Client: This site on an acyl dehydratase from Eubacteriales mixes exposed hydrophobic side chains with charged ones. How can a minibinder cover the former while accommodating the latter?

Target: MDYGNSIKKWEEFNVGDSTKYAKTITSADIVIWCGLTGDMNPIHLDREYSRKTQFKDIIVPGIYVLGFISATLGKILGSIYASQTVRFTKPVYVNDTISAESTIIDKLENKRMLKLHTRCANQNEETVLDGEALLYIPRP

Starting binder: GDDDEAEKLLSAFKDYMVESAEELKRSPEYSDADIVAVFRLVLRNFFRQYLDGGGADAATEERAVDEMYEELRRRMRRRGIYLD

Predicted starting complex, target first:
């Protein structure tokens, strides 16, 4: 896909088309995210607190991982991110490598909406996030 | 008391920020000034959520953030981490 100067037309999108993004998560990512958003939950910032929980360590905010889906959708230039449903299916830890993928599963012709299956998996190929997005494709 | 719990939580947050500082310093994307700005944001958020009982004015908040940051800075320096 040629970024920058090319916006795909509605007719060019096919069911099965996908975009991807991957990142290895660092402690710095968590500190930056919590600083930007105001999320001061100690499960994300206090290792001693987190060690005592069922998770046994600091966990990455689930909504931060959803941001990787936004990165995959942002590759569809000109689209408008209209809605997202999501389930957080496994905890994510610092040093996990997360692969995000958004795949077109339906084209809603009367609304010019792409329906996408949105999934993140860790380095062990385990799903950590699963959901659906709707992207509106404006007329030229 | 409640003050003791907030101080313990703040200390734990500072320890984690020190840990993250090593990673941030290695990253080519962030200057020392960027790292300082992020750390001050975290401390300000902490103040607002856990320490501010009801509408501290801007000067009081800034002084509290300055004090928390100076202690964080000392912790970083003890670990050999220097931010300008």
């Amino acid at each position: 896909m040629d970024y920058g100067n090319s916006i795909k037309k509605w007719e060019e999108f096919n069911v099965g088309d996908s975009t991807k993004y991957a990142k290895t998560i660092t402690s710095a990512d968590i500190v930056i995210w919590c600083g930007l958003t105001g999320d001061m939950n100690p499960i994300h910032l206090d290792r001693e607190y987190s060690r005592k929980t069922q998770f046994k360590d600091i966990i990455v905010p689930g909504i931060y991982v959803l941001g990787f889906i936004s990165a995959t959708l942002g590759k569809i230039l000109g689209s408008i991110y209209a809605s997202q449903t999501v389930r957080f299916t496994k905890p994510v830890y610092v040093n996990d490598t997360i692969s995000a993928e958004s795949t077109i599963i339906d084209k809603l012709e009367n609304k010019r909406m792409l329906k996408l299956h949105t999934r993140c998996a860790n380095q062990n190929e385990e799903t950590v996030l699963d959901g659906e997005a709707l992207l509106y494709i404006p007329r030229p | 008391g409640d003050d003791d719990e907030a101080e313990k939580l703040l200390s734990a947050f500072k320890d984690y920020m020190v840990e993250s500082a090593e990673e941030l310093k290695r990253s080519p994307e962030y200057s020392d000034a960027d790292i300082v700005a992020v750390f001050r944001l975290v401390l300000r958020n902490f103040f607002r959520q856990y320490l501010d009982g009801g509408g501290a004015d801007a000067a009081t908040e800034e002084r509290a953030v300055d004090e928390m940051y100076e202690e964080l800075r000392r912790r970083m320096r003890r670990r050999g981490i220097y931010l300008d």

Consultant: Every structure and outcome here is computed, and none is measured. The binder lays two helices and a loop over target residues including V31, I32, M40 and L45, bordered by D46 and R47.

Client: Binder Y30, in the loop, rests on target I32, while F46 in helix 2 grazes target M40. What does Y30->S + F46->I do?

Consultant: The modelled interface deteriorates, and no reliable pose emerges. Losing either ring could be responsible.

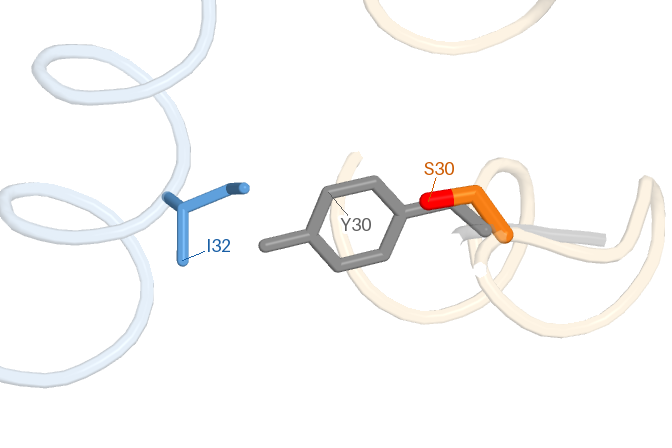
Y30->S beside target I32, with old side chains gray, new ones orange and target residues blue. Only one of the repeated predictions is pictured each time, with dashes for its possible hydrogen bonds; the description keeps to bonds found in a majority of the models.

Client: In helix 1, A12 meets target D46, and S20 meets S27 and V31. What about A12->L + S20->A + F46->L?

Consultant: It scores far below the start. With no dependable pose, the contacts cannot apportion blame.

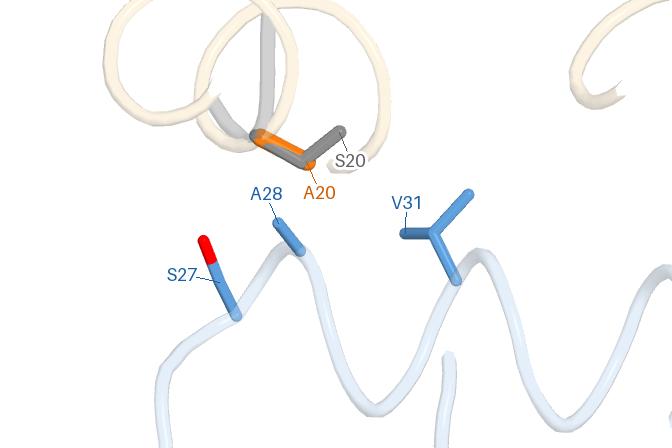
S20->A near target S27, A28 and V31, overlaid on the earlier pose.

Client: M17, also in helix 1, only brushes target V31. And M17->V?

Consultant: Predicted affinity falls, and the placement becomes uncertain. A branched valine may suit the helix less well.

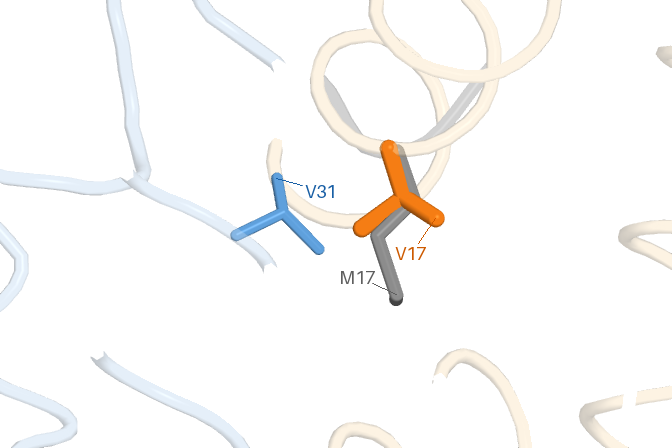
M17->V beside target V31.

Client: V38 in helix 2 lies against target V31 and I32. How does V38->E fare?

Consultant: It is a poorer predicted binder, with no clear pose. Burying a charge against those hydrocarbons is probably costly.

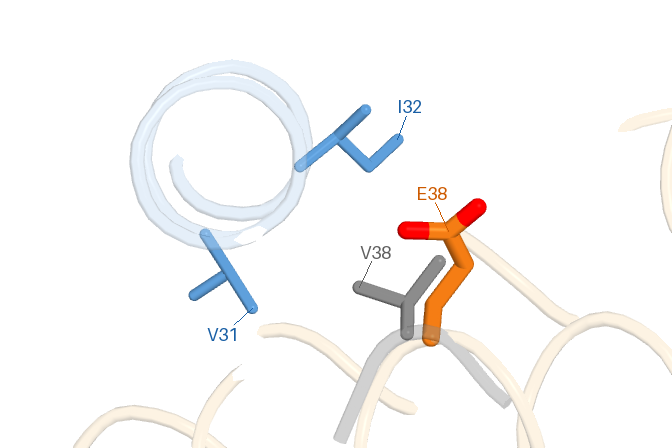
V38->E beside target V31 and I32.

Client: One turn along, V42 contacts target M40. What happens with V42->A?

Consultant: The modelled interface deteriorates sharply and loses its defined pose. Alanine presumably leaves a gap beside the methionine.

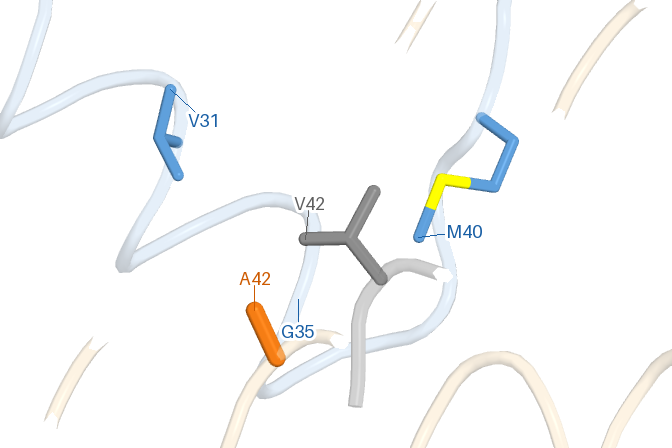
V42->A near target V31, G35 and M40.

Client: L24 in helix 1 sits on target A28 and I32. What about L24->A?

Consultant: The modelled interface improves, making this the best design so far. Alanine only skims A28, but binder E23 gains contact with T26, and binder E29 pairs with K23, though near the like-charged D29. Less bulk may let this end settle differently.

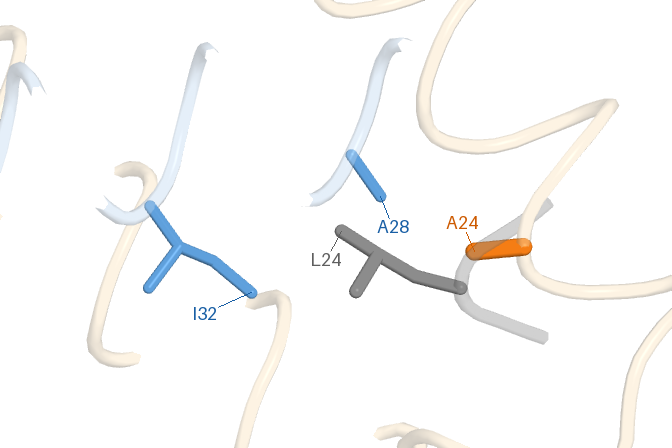
L24->A beside target A28 and I32.

Client: With L24->A kept, what about F46->N, at the ring grazing target M40?

Consultant: It is predicted to be strongly deleterious, leaving no trustworthy pose. So light a contact hardly explains that; the ring may support the binder's own fold.

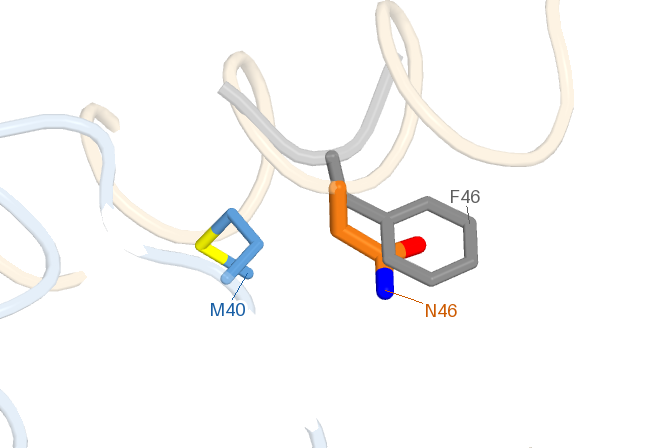
F46->N beside target M40.

Client: In helix 1, Y16 touches target S27, V31, L45 and I58, S20 touches S27 and V31, and E23 hydrogen-bonds to S27. What of Y16->F + S20->A + E23->D?

Consultant: Predicted affinity rises, and all three carry forward. F16 additionally reaches I30 and R47, A20 adds A28 and a backbone hydrogen bond to S27, and D23 keeps the S27 bonds. Shedding two hydroxyls may suit this largely nonpolar patch, but no substitution is isolated.

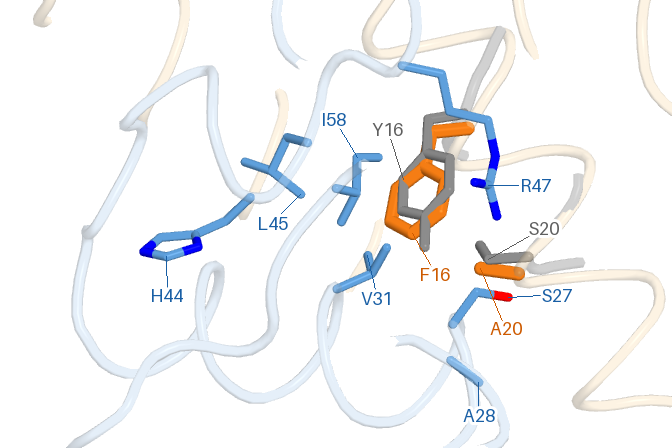
Y16->F and S20->A among target S27, A28, V31, L45, R47 and I58.

Client: Binder A24 skims target A28, next to A20's contacts, while N45 in helix 2 bonds to the G35 backbone and touches M40. And A20->D + A24->V + N45->M?

Consultant: That scores far below the best design so far, without a credible pose. Aspartate may crowd a snug spot, and methionine cannot replace the amide's hydrogen bond.

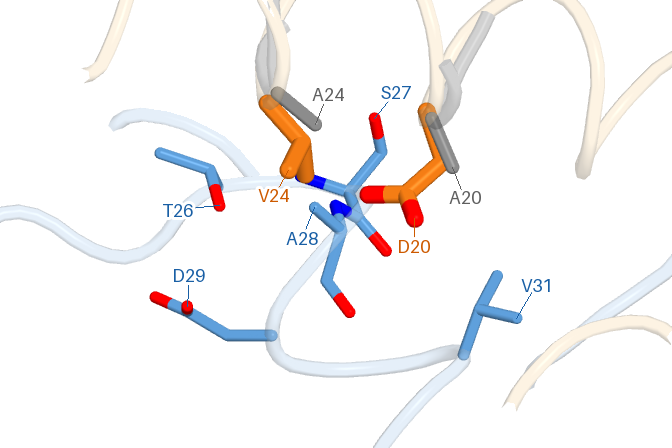
A20->D and A24->V near target S27, A28 and V31, overlaid on the earlier pose.

Client: F16 spans the patch around target V31 and L45, and A24 skims A28. How about F16->H + A24->F?

Consultant: It is a much poorer predicted binder. H16 hydrogen-bonds to S27 and the L45 backbone but loses I30, V31 and R47, while F24 reaches A28 and I32. The new bonds may not repay the lost packing, or bulk at 24 may interfere.

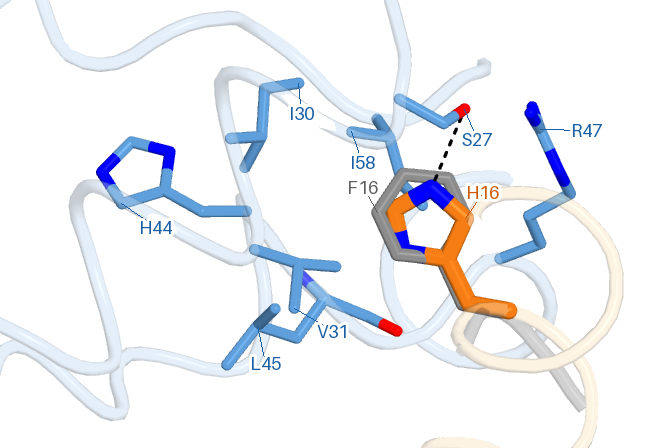
F16->H among target S27, I30, V31, L45, R47 and I58.

Client: Near F16, binder E19 touches target S27 and forms a salt bridge with R47. What does F16->A + E19->Q do?

Consultant: Predicted affinity falls steeply. A16 retains only L45, and Q19 loses the bridge. The vacated ring space is a likely cause, though both changes could contribute.

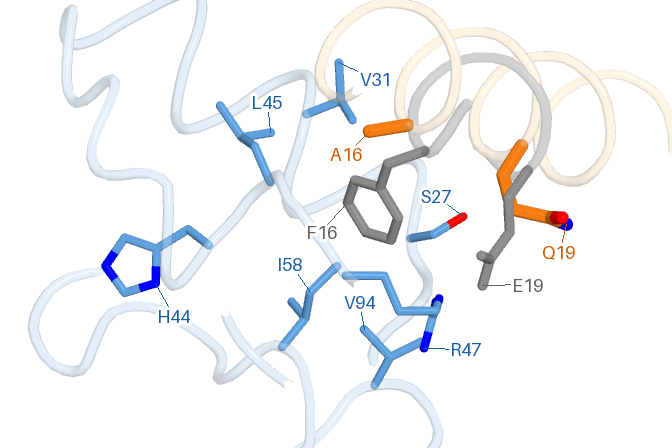
F16->A and E19->Q near target S27, V31, L45, R47 and I58.

Client: V42 and N45 both meet target M40, with N45 also bonding to G35. What about V42->Y + N45->Y?

Consultant: The modelled interface deteriorates badly, and no pose is well supported. Two large rings probably cannot fit where helix 2 runs so close to the target.

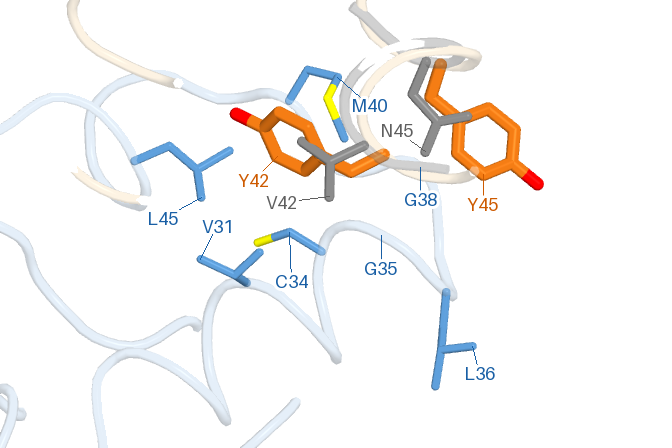
V42->Y and N45->Y near target C34, G35, G38 and M40.

Client: D23 bonds to target S27, V38 covers V31 and I32, and L41 in helix 2 touches G35 and L36. And D23->E + V38->K + L41->I?

Consultant: The combination is predicted to be highly deleterious. E23 loses the S27 bonds, K38 shifts from V31 to L36, and I41 keeps only G35. Glutamate made those bonds earlier, so the charge at 38 may be the greater problem.

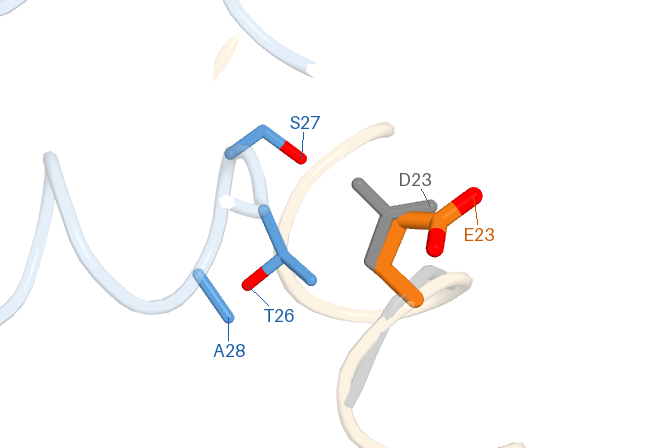
D23->E beside target T26, S27 and A28.

Client: What about F46->L alone, at that light contact with target M40?

Consultant: It scores far below the best design so far. Leucine packs against M40, yet binder L9 and F13 lose D46, and V38 loses V31. The phenylalanine may help hold the helices in position.

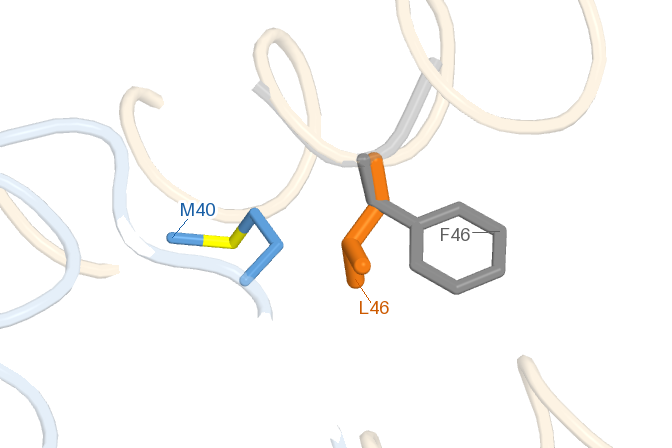
F46->L beside target M40.

Client: F13 in helix 1 contacts target M40, P42, L45 and D46; Q49 in helix 2 brushes G38 and M40. What of F13->Q + Q49->A?

Consultant: Predicted affinity falls a long way. Q13 keeps only L45, and A49 makes no lasting contact. Uncovering the hydrophobic patch is the likelier cause.

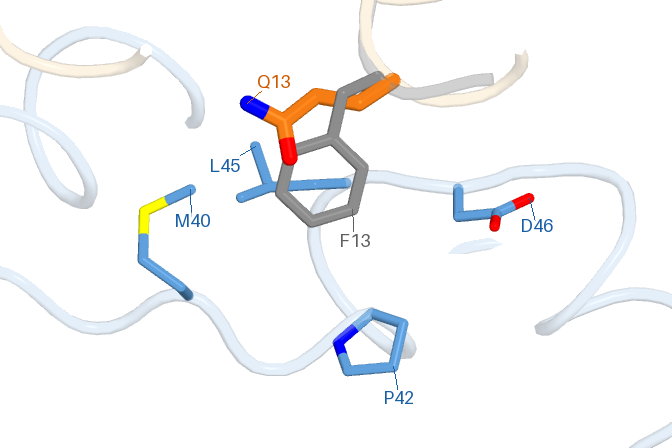
F13->Q among target M40, P42, L45 and D46.

Client: Early in helix 1, L9 touches target P42 and D46, and A12 touches D46. How does L9->R + A12->H fare?

Consultant: It is a better predicted binder and becomes the best design so far. R9 keeps P42, while H12 hydrogen-bonds to D46 and reaches E48. Polar and basic groups plausibly suit this acidic edge.

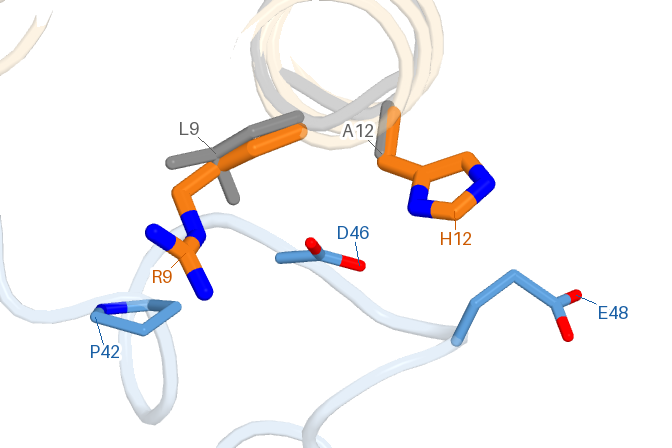
L9->R and A12->H near target P42, D46 and E48.

Client: V38 covers target V31 and I32, and its neighbor F39 touches V31. What about V38->A + F39->H?

Consultant: The pair is predicted to be beneficial and is kept. A38 retains I32 and H39 only grazes V31, but binder V42 now reaches V31, and R9 forms a salt bridge with D46. Smaller side chains may let the binder reseat.

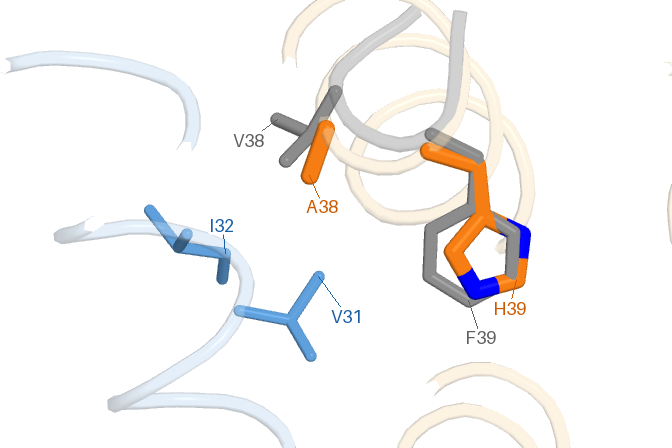
V38->A and F39->H beside target V31 and I32.

Client: E19 pairs with target R47, and L41 rests on G35. And E19->K + L41->N?

Consultant: That is predicted to be about neutral, so it is not adopted. N41 keeps G35, but the R47 bridge disappears, as do the backbone bonds made by binder Q49 and Y50. The contacts do not explain this tolerance.

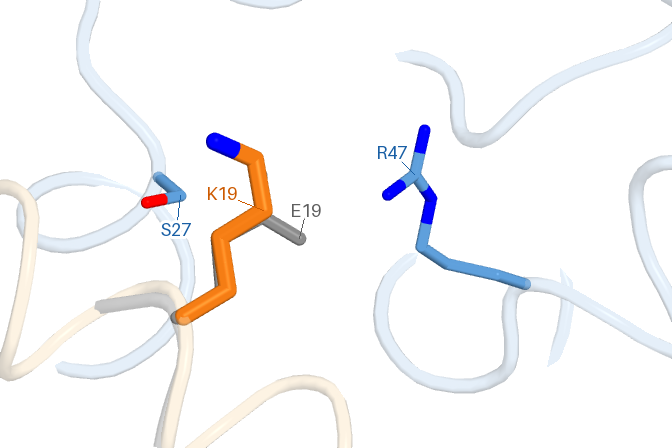
E19->K beside target S27 and R47.

Client: Which design is best overall?

Consultant: The one combining L9->R + A12->H + Y16->F + S20->A + E23->D + L24->A + V38->A + F39->H. It scores far above the start, with a confidently predicted interface.

Final binder: GDDDEAEKRLSHFKDFMVEAAEDAKRSPEYSDADIVAAHRLVLRNFFRQYLDGGGADAATEERAVDEMYEELRRRMRRRGIYLD

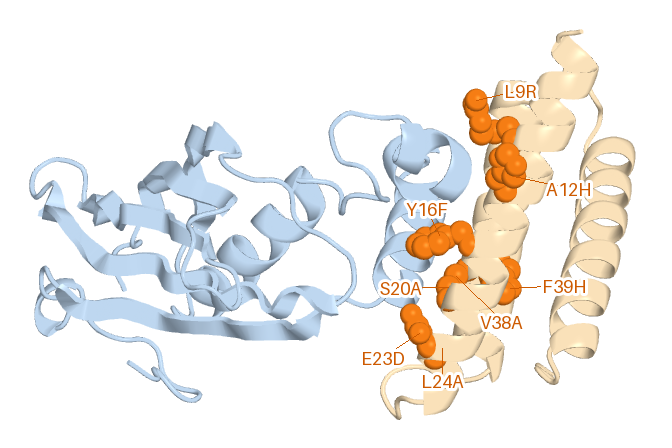
The final complex, with the target pale blue, the binder pale orange and substituted side chains as orange spheres.

Client: So what does this target want?

Consultant: The predictions favor phenylalanines at binder 13 and 16 over target M40, P42, L45 and V31, with V42 and F46 beside M40. They favor alanine at binder 20, 24 and 38, facing target A28, V31 and I32, and retaining M17 and Y30. Around that core, they favor hydrogen bonds from binder D23 to S27 and from N45 to the C34 and G35 backbone, plus R9 and H12 at target D46. The salt bridge to R47 appears dispensable.

They disfavor charge at binder 38, large rings at 42 and 45 together, shrinking V42, and replacing the phenylalanines with smaller or polar residues. Only the preferences at 17, 24, 42 and 46, and against glutamate at 38, rest on single substitutions; the others are inferred from combinations.